# Nanobody substitutions against a DUF1918 domain-containing protein

An arginine on one of the target's loops was the most distinctive residue of this site, with three side chains of the starting nanobody converging on it. The target was a DUF1918 domain-containing protein. All structures and changes in binding described here came from computation, not experiment.

Target sequence: MSGERVGFRFTHADAVVKRNPQGRSRRGWVMEAVEQTTSRGTKMPAYRIRWRDSERPEIVLQHMLIADPDPTPPPEGVNLVPPAPKA

Starting nanobody (VHH): QVQLQESGGGLVQPGGSLRLSCAASGSSISGYDVGWYRQPPGKQREWVATIITAGLTDYADSVKGRFAISRDNAKNTVYLQMNDLKPEDTAVYYCNAVDKYGDSWGQGTQVTVSS

This is the structural model for those sequences.
């Protein structure tokens, strides 16, 4: 089924928190939604995240994220344009 | 708000099996990504497995091939079948149901793998 979509919860520029069960959370903004293939070949909803504390984006599975309960806009100079558009 | 209660923990010998249950109330479990996490003694809580709303599953490398997560929407319950258990699987196991706005945790169930 080529049109089957995993349900995405977040969109570009949404402020999100990567959940950390120990209570230290990492915060960032969504650059784009992606489908991540797991090592078992399963396509899972994921996002490229621009972290507040790092310029290197990271792919994070959706189930590891929630909306930031204290959202802030990206600071001056932070670029959320994804590094490559979907081919 | 979804409320979660884990059950099925216990003491088991290495190589044994257990099935954990995460029973949901207050909401349908089918609306959440549901995960199992564990906290070994003296260690940080770590992710184990997730079943998302679409029914797709993912696993931590340390449990791949030994654990299986499943969902029974009619019983409003998510399961973790744990096979070939090892001493390093000893932990309190928590289930977690997450949506866009937040997550809910169960109270945990103890699994002890010891000879």
């Amino acid at each position: 089924m080529s049109g089957e979509r995993v349900g995405f919860r977040f969109t570009h520029a949404d402020a999100v928190v990567k959940r950390n069960p120990q209570g230290r959370s990492r915060r960032g903004w969504v650059m784009e939604a992606v489908e991540q293939t797991t090592s078992r070949g399963t396509k899972m909803p994921a996002y490229r995240i621009r972290w507040r504390d790092s310029e290197r984006p990271e792919i994070v599975l959706q189930h590891m994220l929630i909306a930031d309960p204290d959202p802030t806009p990206p600071p001056e100079g932070v670029n959320l344009v994804p590094p490559a558009p979907k081919a | 708000q979804v409320q979660l209660q884990e059950s099925g923990g216990g003491l088991v010998q290495p190589g044994g099996s257990l099935r954990l249950s995460c029973a949901a109330s207050g909401s349908s479990i089918s609306g959440y990504d549901v995960g199992w996490y564990r906290q070994p003694p003296g260690k940080q809580r770590e992710w184990v497995a997730t079943i998302i709303t679409a029914g797709l599953t993912d696993y931590a490398d340390s449990v791949k091939g030994r654990f299986a997560i499943s969902r029974d929407n009619a019983k409003n319950t998510v399961y973790l079948q744990m096979n070939d258990l090892k001493p390093e699987d000893t932990a309190v196991y928590y289930c977690n149901a997450v949506d866009k706005y937040g997550d809910s945790w169960g109270q945990g169930t103890q699994v002890t793998v010891s000879s």

Numbering is sequential along each chain rather than by an antibody scheme. That arginine, target Arg19, met the binder's Tyr37, Asn96 and Asp103. Each mutant was built on and compared with the baseline, meaning the best design up to that point.

## CDR2 and the target's strands

D58T left predicted affinity about the same. In CDR2, Asp58 had packed against target Thr38, whereas threonine lay against Met44, so one contact seemed to compensate for the other.

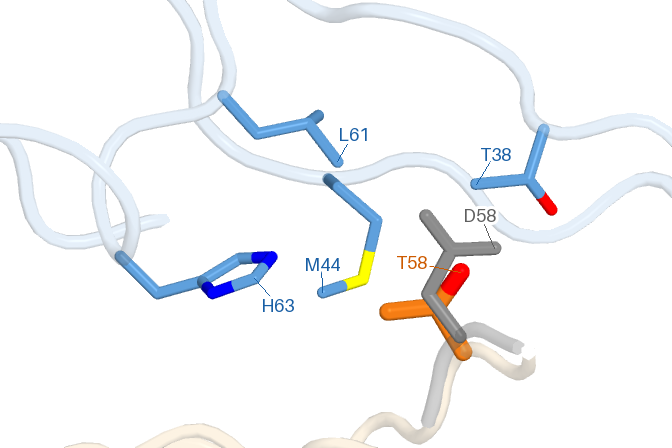
D58T beside target Thr38, Met44, Leu61 and His63, with the old side chain gray, the new one orange and target residues blue. Only one of the repeated predictions is pictured each time, with dashes for its possible hydrogen bonds; some don't hold up in repeat predictions, and the text doesn't count them.

T50Y was predicted to impair binding severely. Thr50 had both hydrogen-bonded to and packed against His63, on a target helix, and the mutant had no reliable pose. A bulky aromatic ring probably could not fit where the short threonine had.

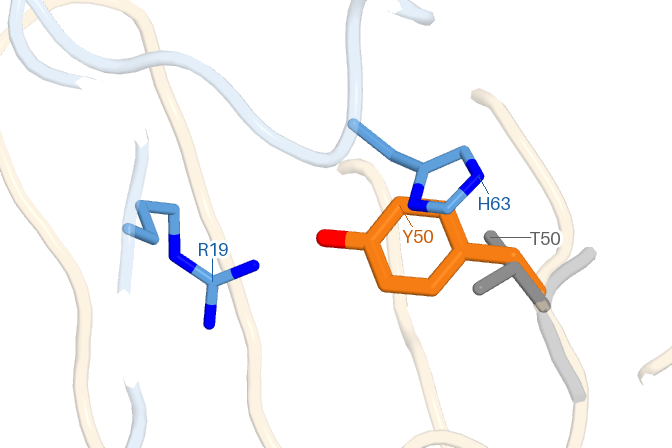
T50Y with target Arg19 and His63.

With T57S, predicted affinity hardly moved. Thr57 only grazed target Thr42 and Met44, and serine still brushed Thr42, so the lost methyl group apparently mattered little.

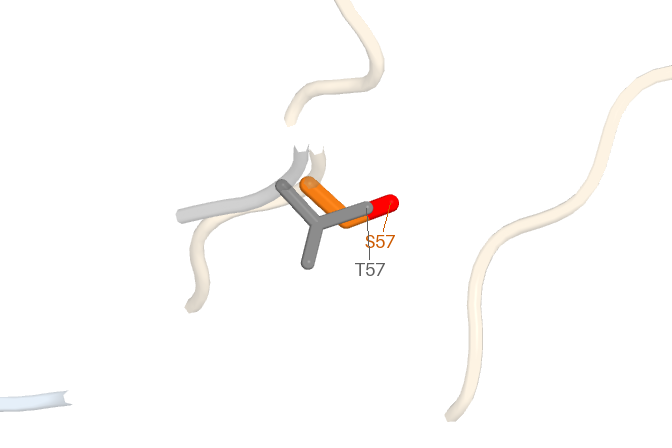
T57S, with no target residue close enough to be drawn.

T53R+D103V gave far lower predicted affinity, and the complex could not be modelled with confidence. Thr53 had lightly touched target Arg9, while Asp103 in CDR3 had formed a salt bridge with Arg19. Either placing one arginine beside another or losing the bridge could have been responsible.

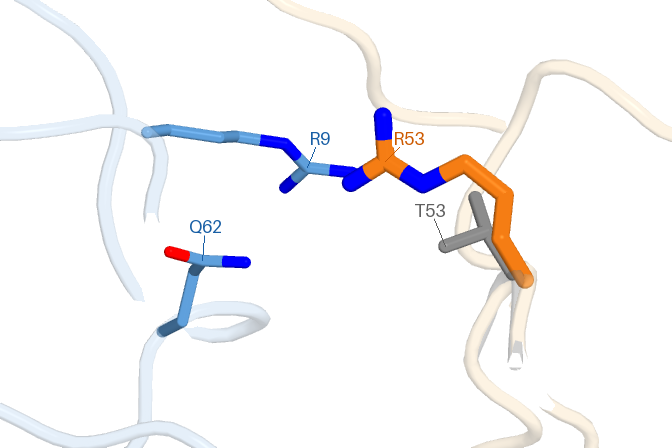
T53R near target Arg9 and Gln62, with the mutant laid onto the earlier design's pose.

For L56K+D58G, predicted affinity was also much lower. Leu56 had rested on target Thr42 and Met44, and Asp58 on Thr38, but the mutant found no dependable placement. The pair added a positive charge near target Lys43, removed a negative one and may have loosened the backbone, effects that this mutant could not separate.

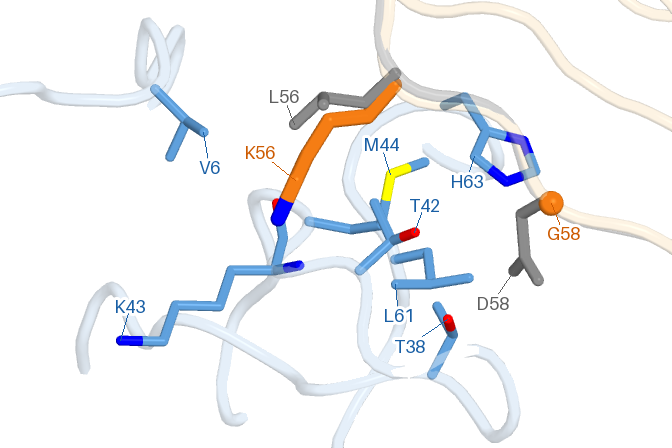
L56K+D58G laid onto the earlier design's pose, with target residues including Thr38, Thr42, Lys43 and Met44.

L56S was predicted to improve binding and became the baseline. Leucine's packing on target Thr42 and Met44 gave way to a hydrogen bond from serine to the backbone of Lys43. The gain could have come from that bond or from having less bulk against the strand.

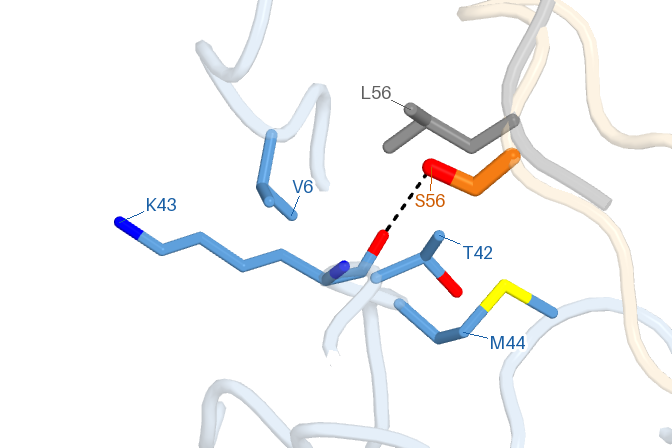
L56S with target Val6, Thr42, Lys43 and Met44.

## CDR3 and the Lys43 strand

D103A sharply lowered predicted affinity. Alanine could not replace the salt bridge from Asp103 to target Arg19, and no convincing pose remained. As a single substitution, it pointed directly to the importance of this acidic side chain.

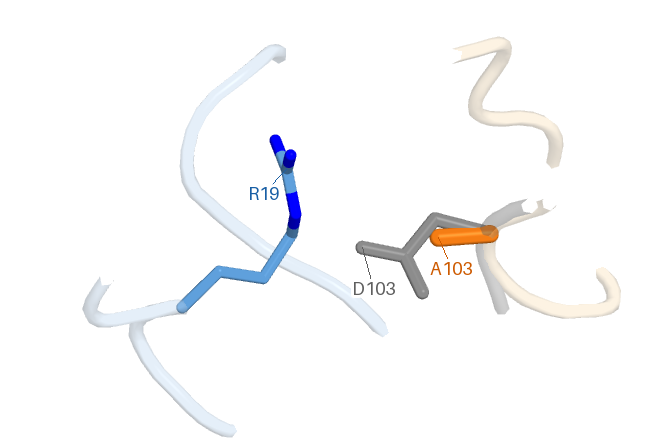
D103A by target Arg19, with the mutant laid onto the earlier design's pose.

N96S made no appreciable difference to predicted affinity. Serine hydrogen-bonded to target Arg19 as asparagine had, suggesting that either small polar residue could do the job. The baseline kept Asn96.

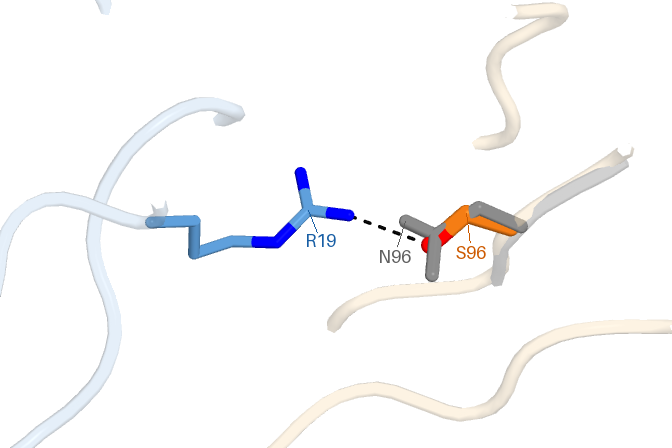
N96S with target Arg19.

K100V was predicted to impair binding greatly. Lys100 had packed on target Arg9 and Phe10 and made a backbone-to-backbone hydrogen bond with Ala67, while the valine mutant could not be placed reliably. Valine has the same backbone groups, so its short, branched side chain may have lacked the reach or disturbed the loop's shape.

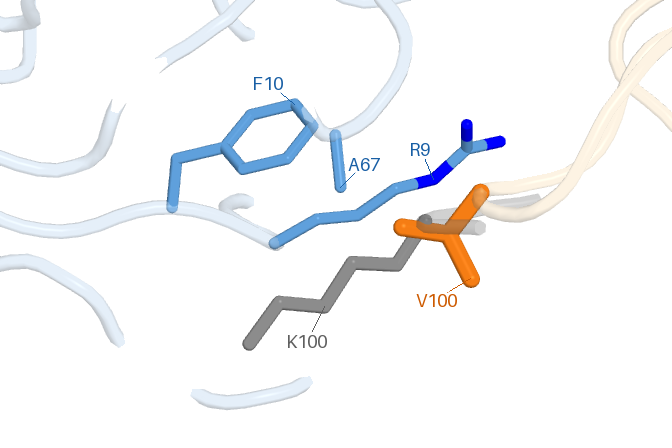
K100V with target Arg9, Phe10 and Ala67.

Predicted affinity was lower with S56K. Ser56 had bonded to the backbone of target Lys43, and lysine left the pose uncertain. A long, positive side chain probably suited this spot poorly, which may also have contributed to the L56K+D58G result.

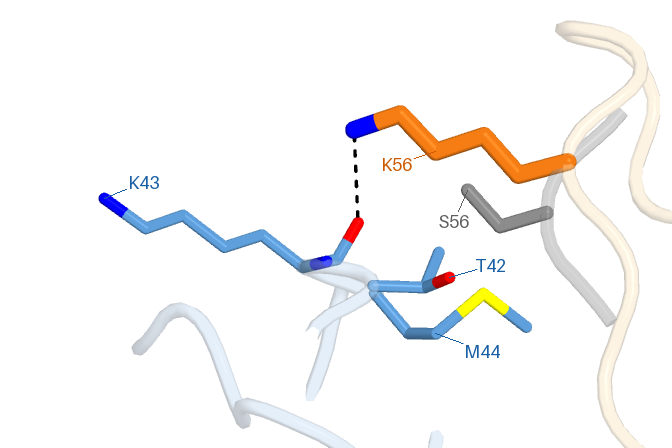
S56K with target Thr42, Lys43 and Met44.

K100V+G102E was predicted to impair binding, though less than K100V alone. Lys100 had engaged target Arg9, Phe10 and Ala67, and Gly102 had just brushed Ile66. Glutamate may have offset part of the loss, but without a trustworthy pose no contact could explain how.

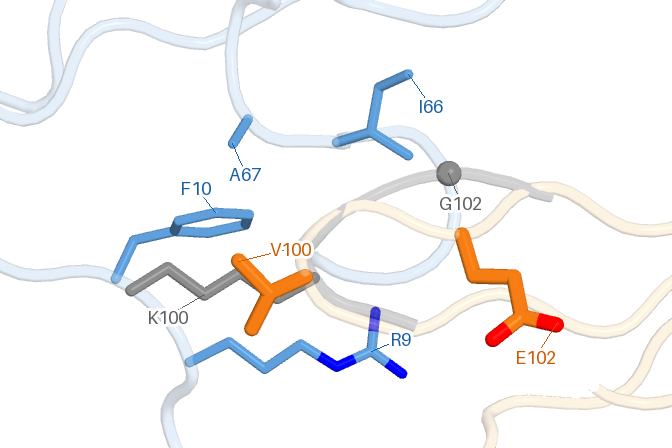
K100V+G102E with target Arg9, Phe10, Ile66 and Ala67.

## Acidic residues facing Arg9 and Arg19

D33E brought a large drop in predicted affinity. In CDR1, Asp33 had formed a salt bridge with target Arg9 while packing on His63, and the mutant had no well-defined pose. The charge was unchanged, so the extra methylene probably spoiled a close fit.

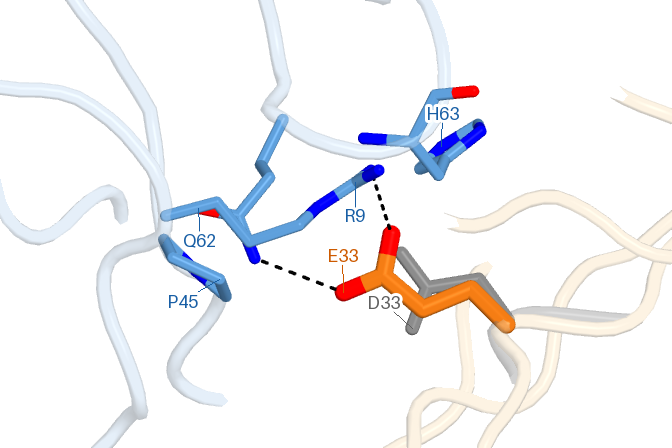
D33E with target Arg9, Pro45, Gln62 and His63.

D103I was predicted to impair binding heavily. The salt bridge to target Arg19 was again removed, and the placement became unreliable. A larger hydrophobic side chain was apparently no better than alanine at replacing the carboxylate.

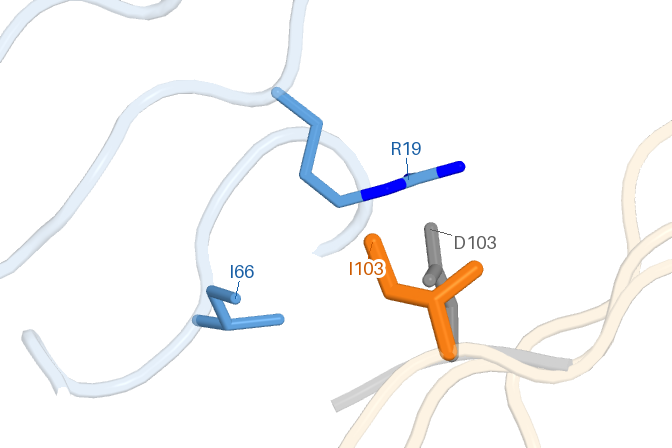
D103I near target Arg19 and Ile66, with the mutant laid onto the earlier design's pose.

With A54T+D103E, predicted affinity was higher, and both substitutions were carried forward. Glu103 kept the salt bridge to target Arg19 and also packed against it. Ala54 had grazed target Arg5, and threonine grazed both Arg5 and Lys43, while binder Trp47 lost its packing on His63. The longer acid offered a plausible explanation, but neither substitution was tested alone.

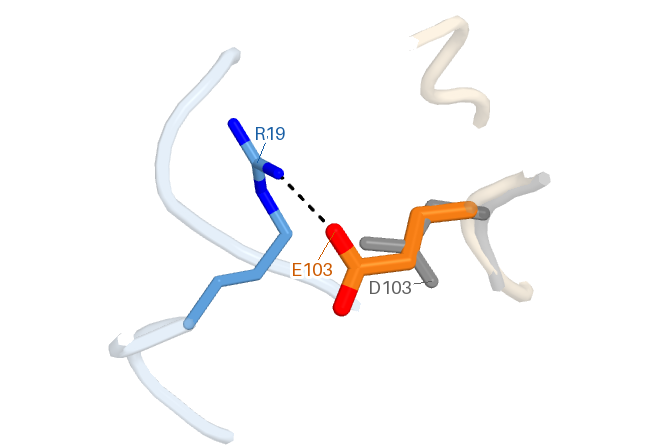
D103E with target Arg19.

## CDR2 around Met44

On this baseline, D58T gave lower predicted affinity. Aspartate and threonine both packed on target Met44, and the mutant even regained contacts from binder Trp47 and Thr50 to His63, so the contacts did not explain the loss. The same substitution had been neutral earlier, suggesting that its effect depended on the rest of the design.

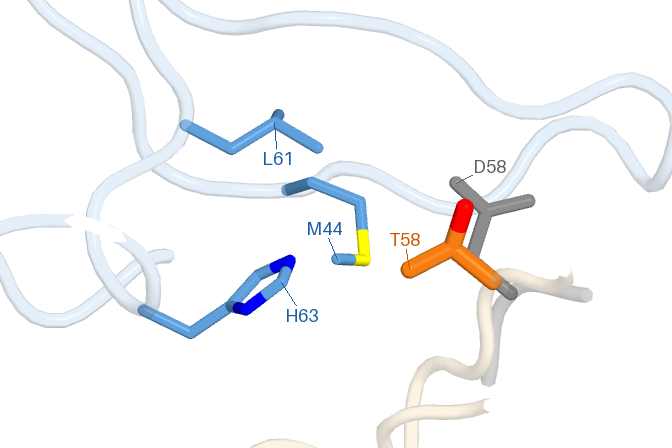
D58T with target Met44, Leu61 and His63.

Predicted affinity was far lower for I52Q. Ile52 had nestled against target Met44, Pro45 and His63, whereas the glutamine mutant lacked a credible pose. This largely nonpolar patch probably offered an amide little in return for shedding its water.

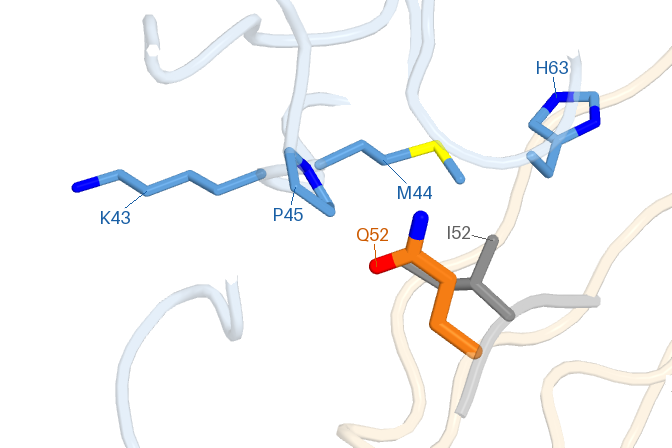
I52Q with target Lys43, Met44, Pro45 and His63.

S56A left predicted affinity essentially unchanged, and Ser56 stayed. Alanine gave up the hydrogen bond to the backbone of target Lys43 and only skimmed Thr42, Lys43 and Met44. Since serine and alanine fared alike, with leucine and lysine behind serine, small size seemed to matter more than the hydrogen bond.

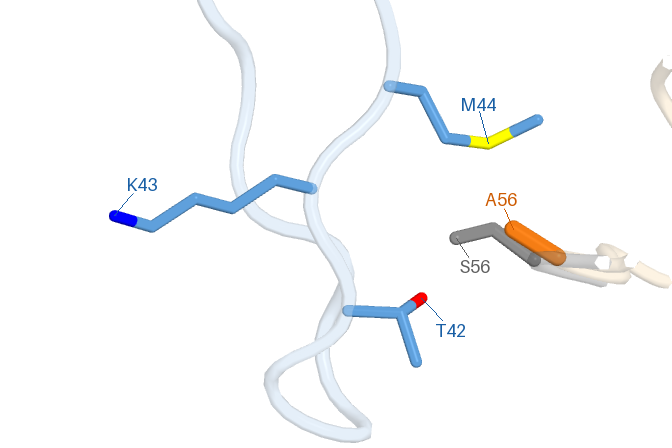
S56A with target Thr42, Lys43 and Met44.

## The middle of CDR3

D99E was predicted to improve binding and joined the baseline. Both acids made only glancing contact with target Arg9, Leu65 and Ile66. Elsewhere, binder Tyr101 gained packing on target Ala67, and Trp47 returned to His63. The benefit may therefore have been indirect, through a shift in how CDR3 sat.

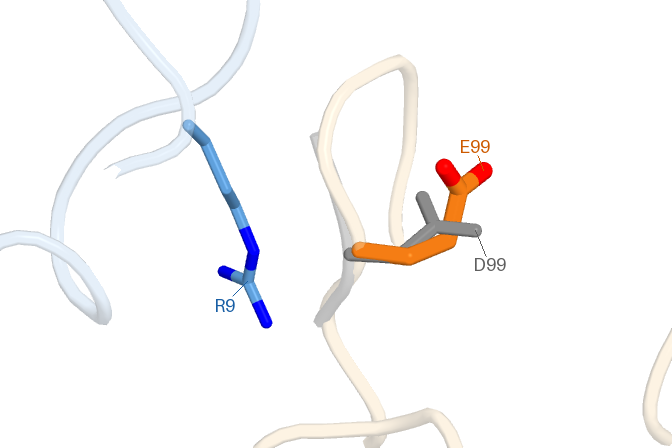
D99E with target Arg9.

V98I gave much lower predicted affinity. Valine and isoleucine both packed on target Arg19, so the contacts offered no clear cause. The extra carbon may have crowded the space between that arginine and its neighbors.

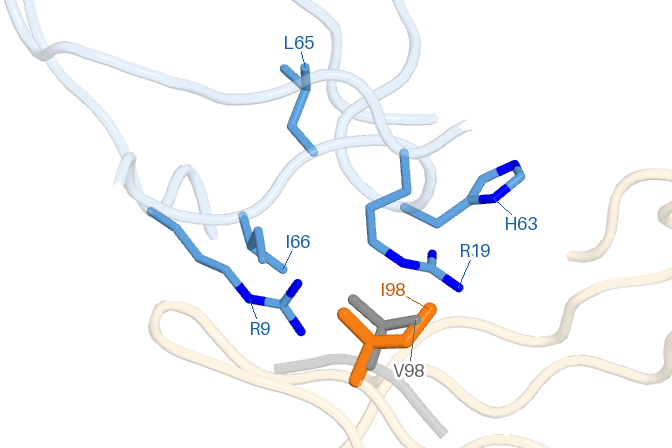
V98I with target Arg9, Arg19, His63, Leu65 and Ile66.

## The whole interface

The best design carried A54T+L56S+D99E+D103E. Its predicted affinity was far higher than that of the starting nanobody, although its interface was modelled with only moderate confidence.

Final nanobody: QVQLQESGGGLVQPGGSLRLSCAASGSSISGYDVGWYRQPPGKQREWVATIITTGSTDYADSVKGRFAISRDNAKNTVYLQMNDLKPEDTAVYYCNAVEKYGESWGQGTQVTVSS

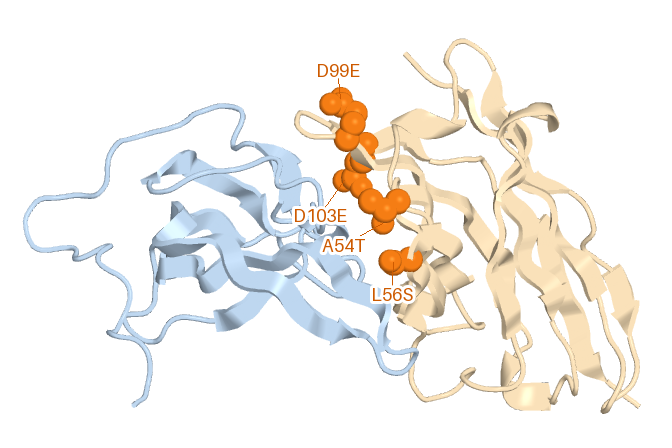
The final complex, with the target pale blue, the binder pale orange and side chains that differ from the start as orange spheres.

## What the predictions favored at this site

The predictions favored an acidic partner for each of the target's two contacted arginines. Arg9 called for aspartate at binder position 33, where glutamate fared badly. Arg19 called for an acid at 103, with glutamate in the best design, supported by a small hydrogen-bonding residue at 96 and valine at 98.

Around target Met44 and His63, they favored a compact Thr50, a hydrophobic Ile52, a small residue at 56 and, in the later background, Asp58. In CDR3, they favored Lys100 against target Arg9 and Phe10, and glutamate at 99. The framework's Tyr37, Gln44, Arg45 and Trp47 also contacted the target but were never varied.

The substitutions to avoid, by these predictions, were nonpolar residues at 103, extra bulk at 33, 50 or 98, glutamine at 52, lysine at 56 and valine at 100.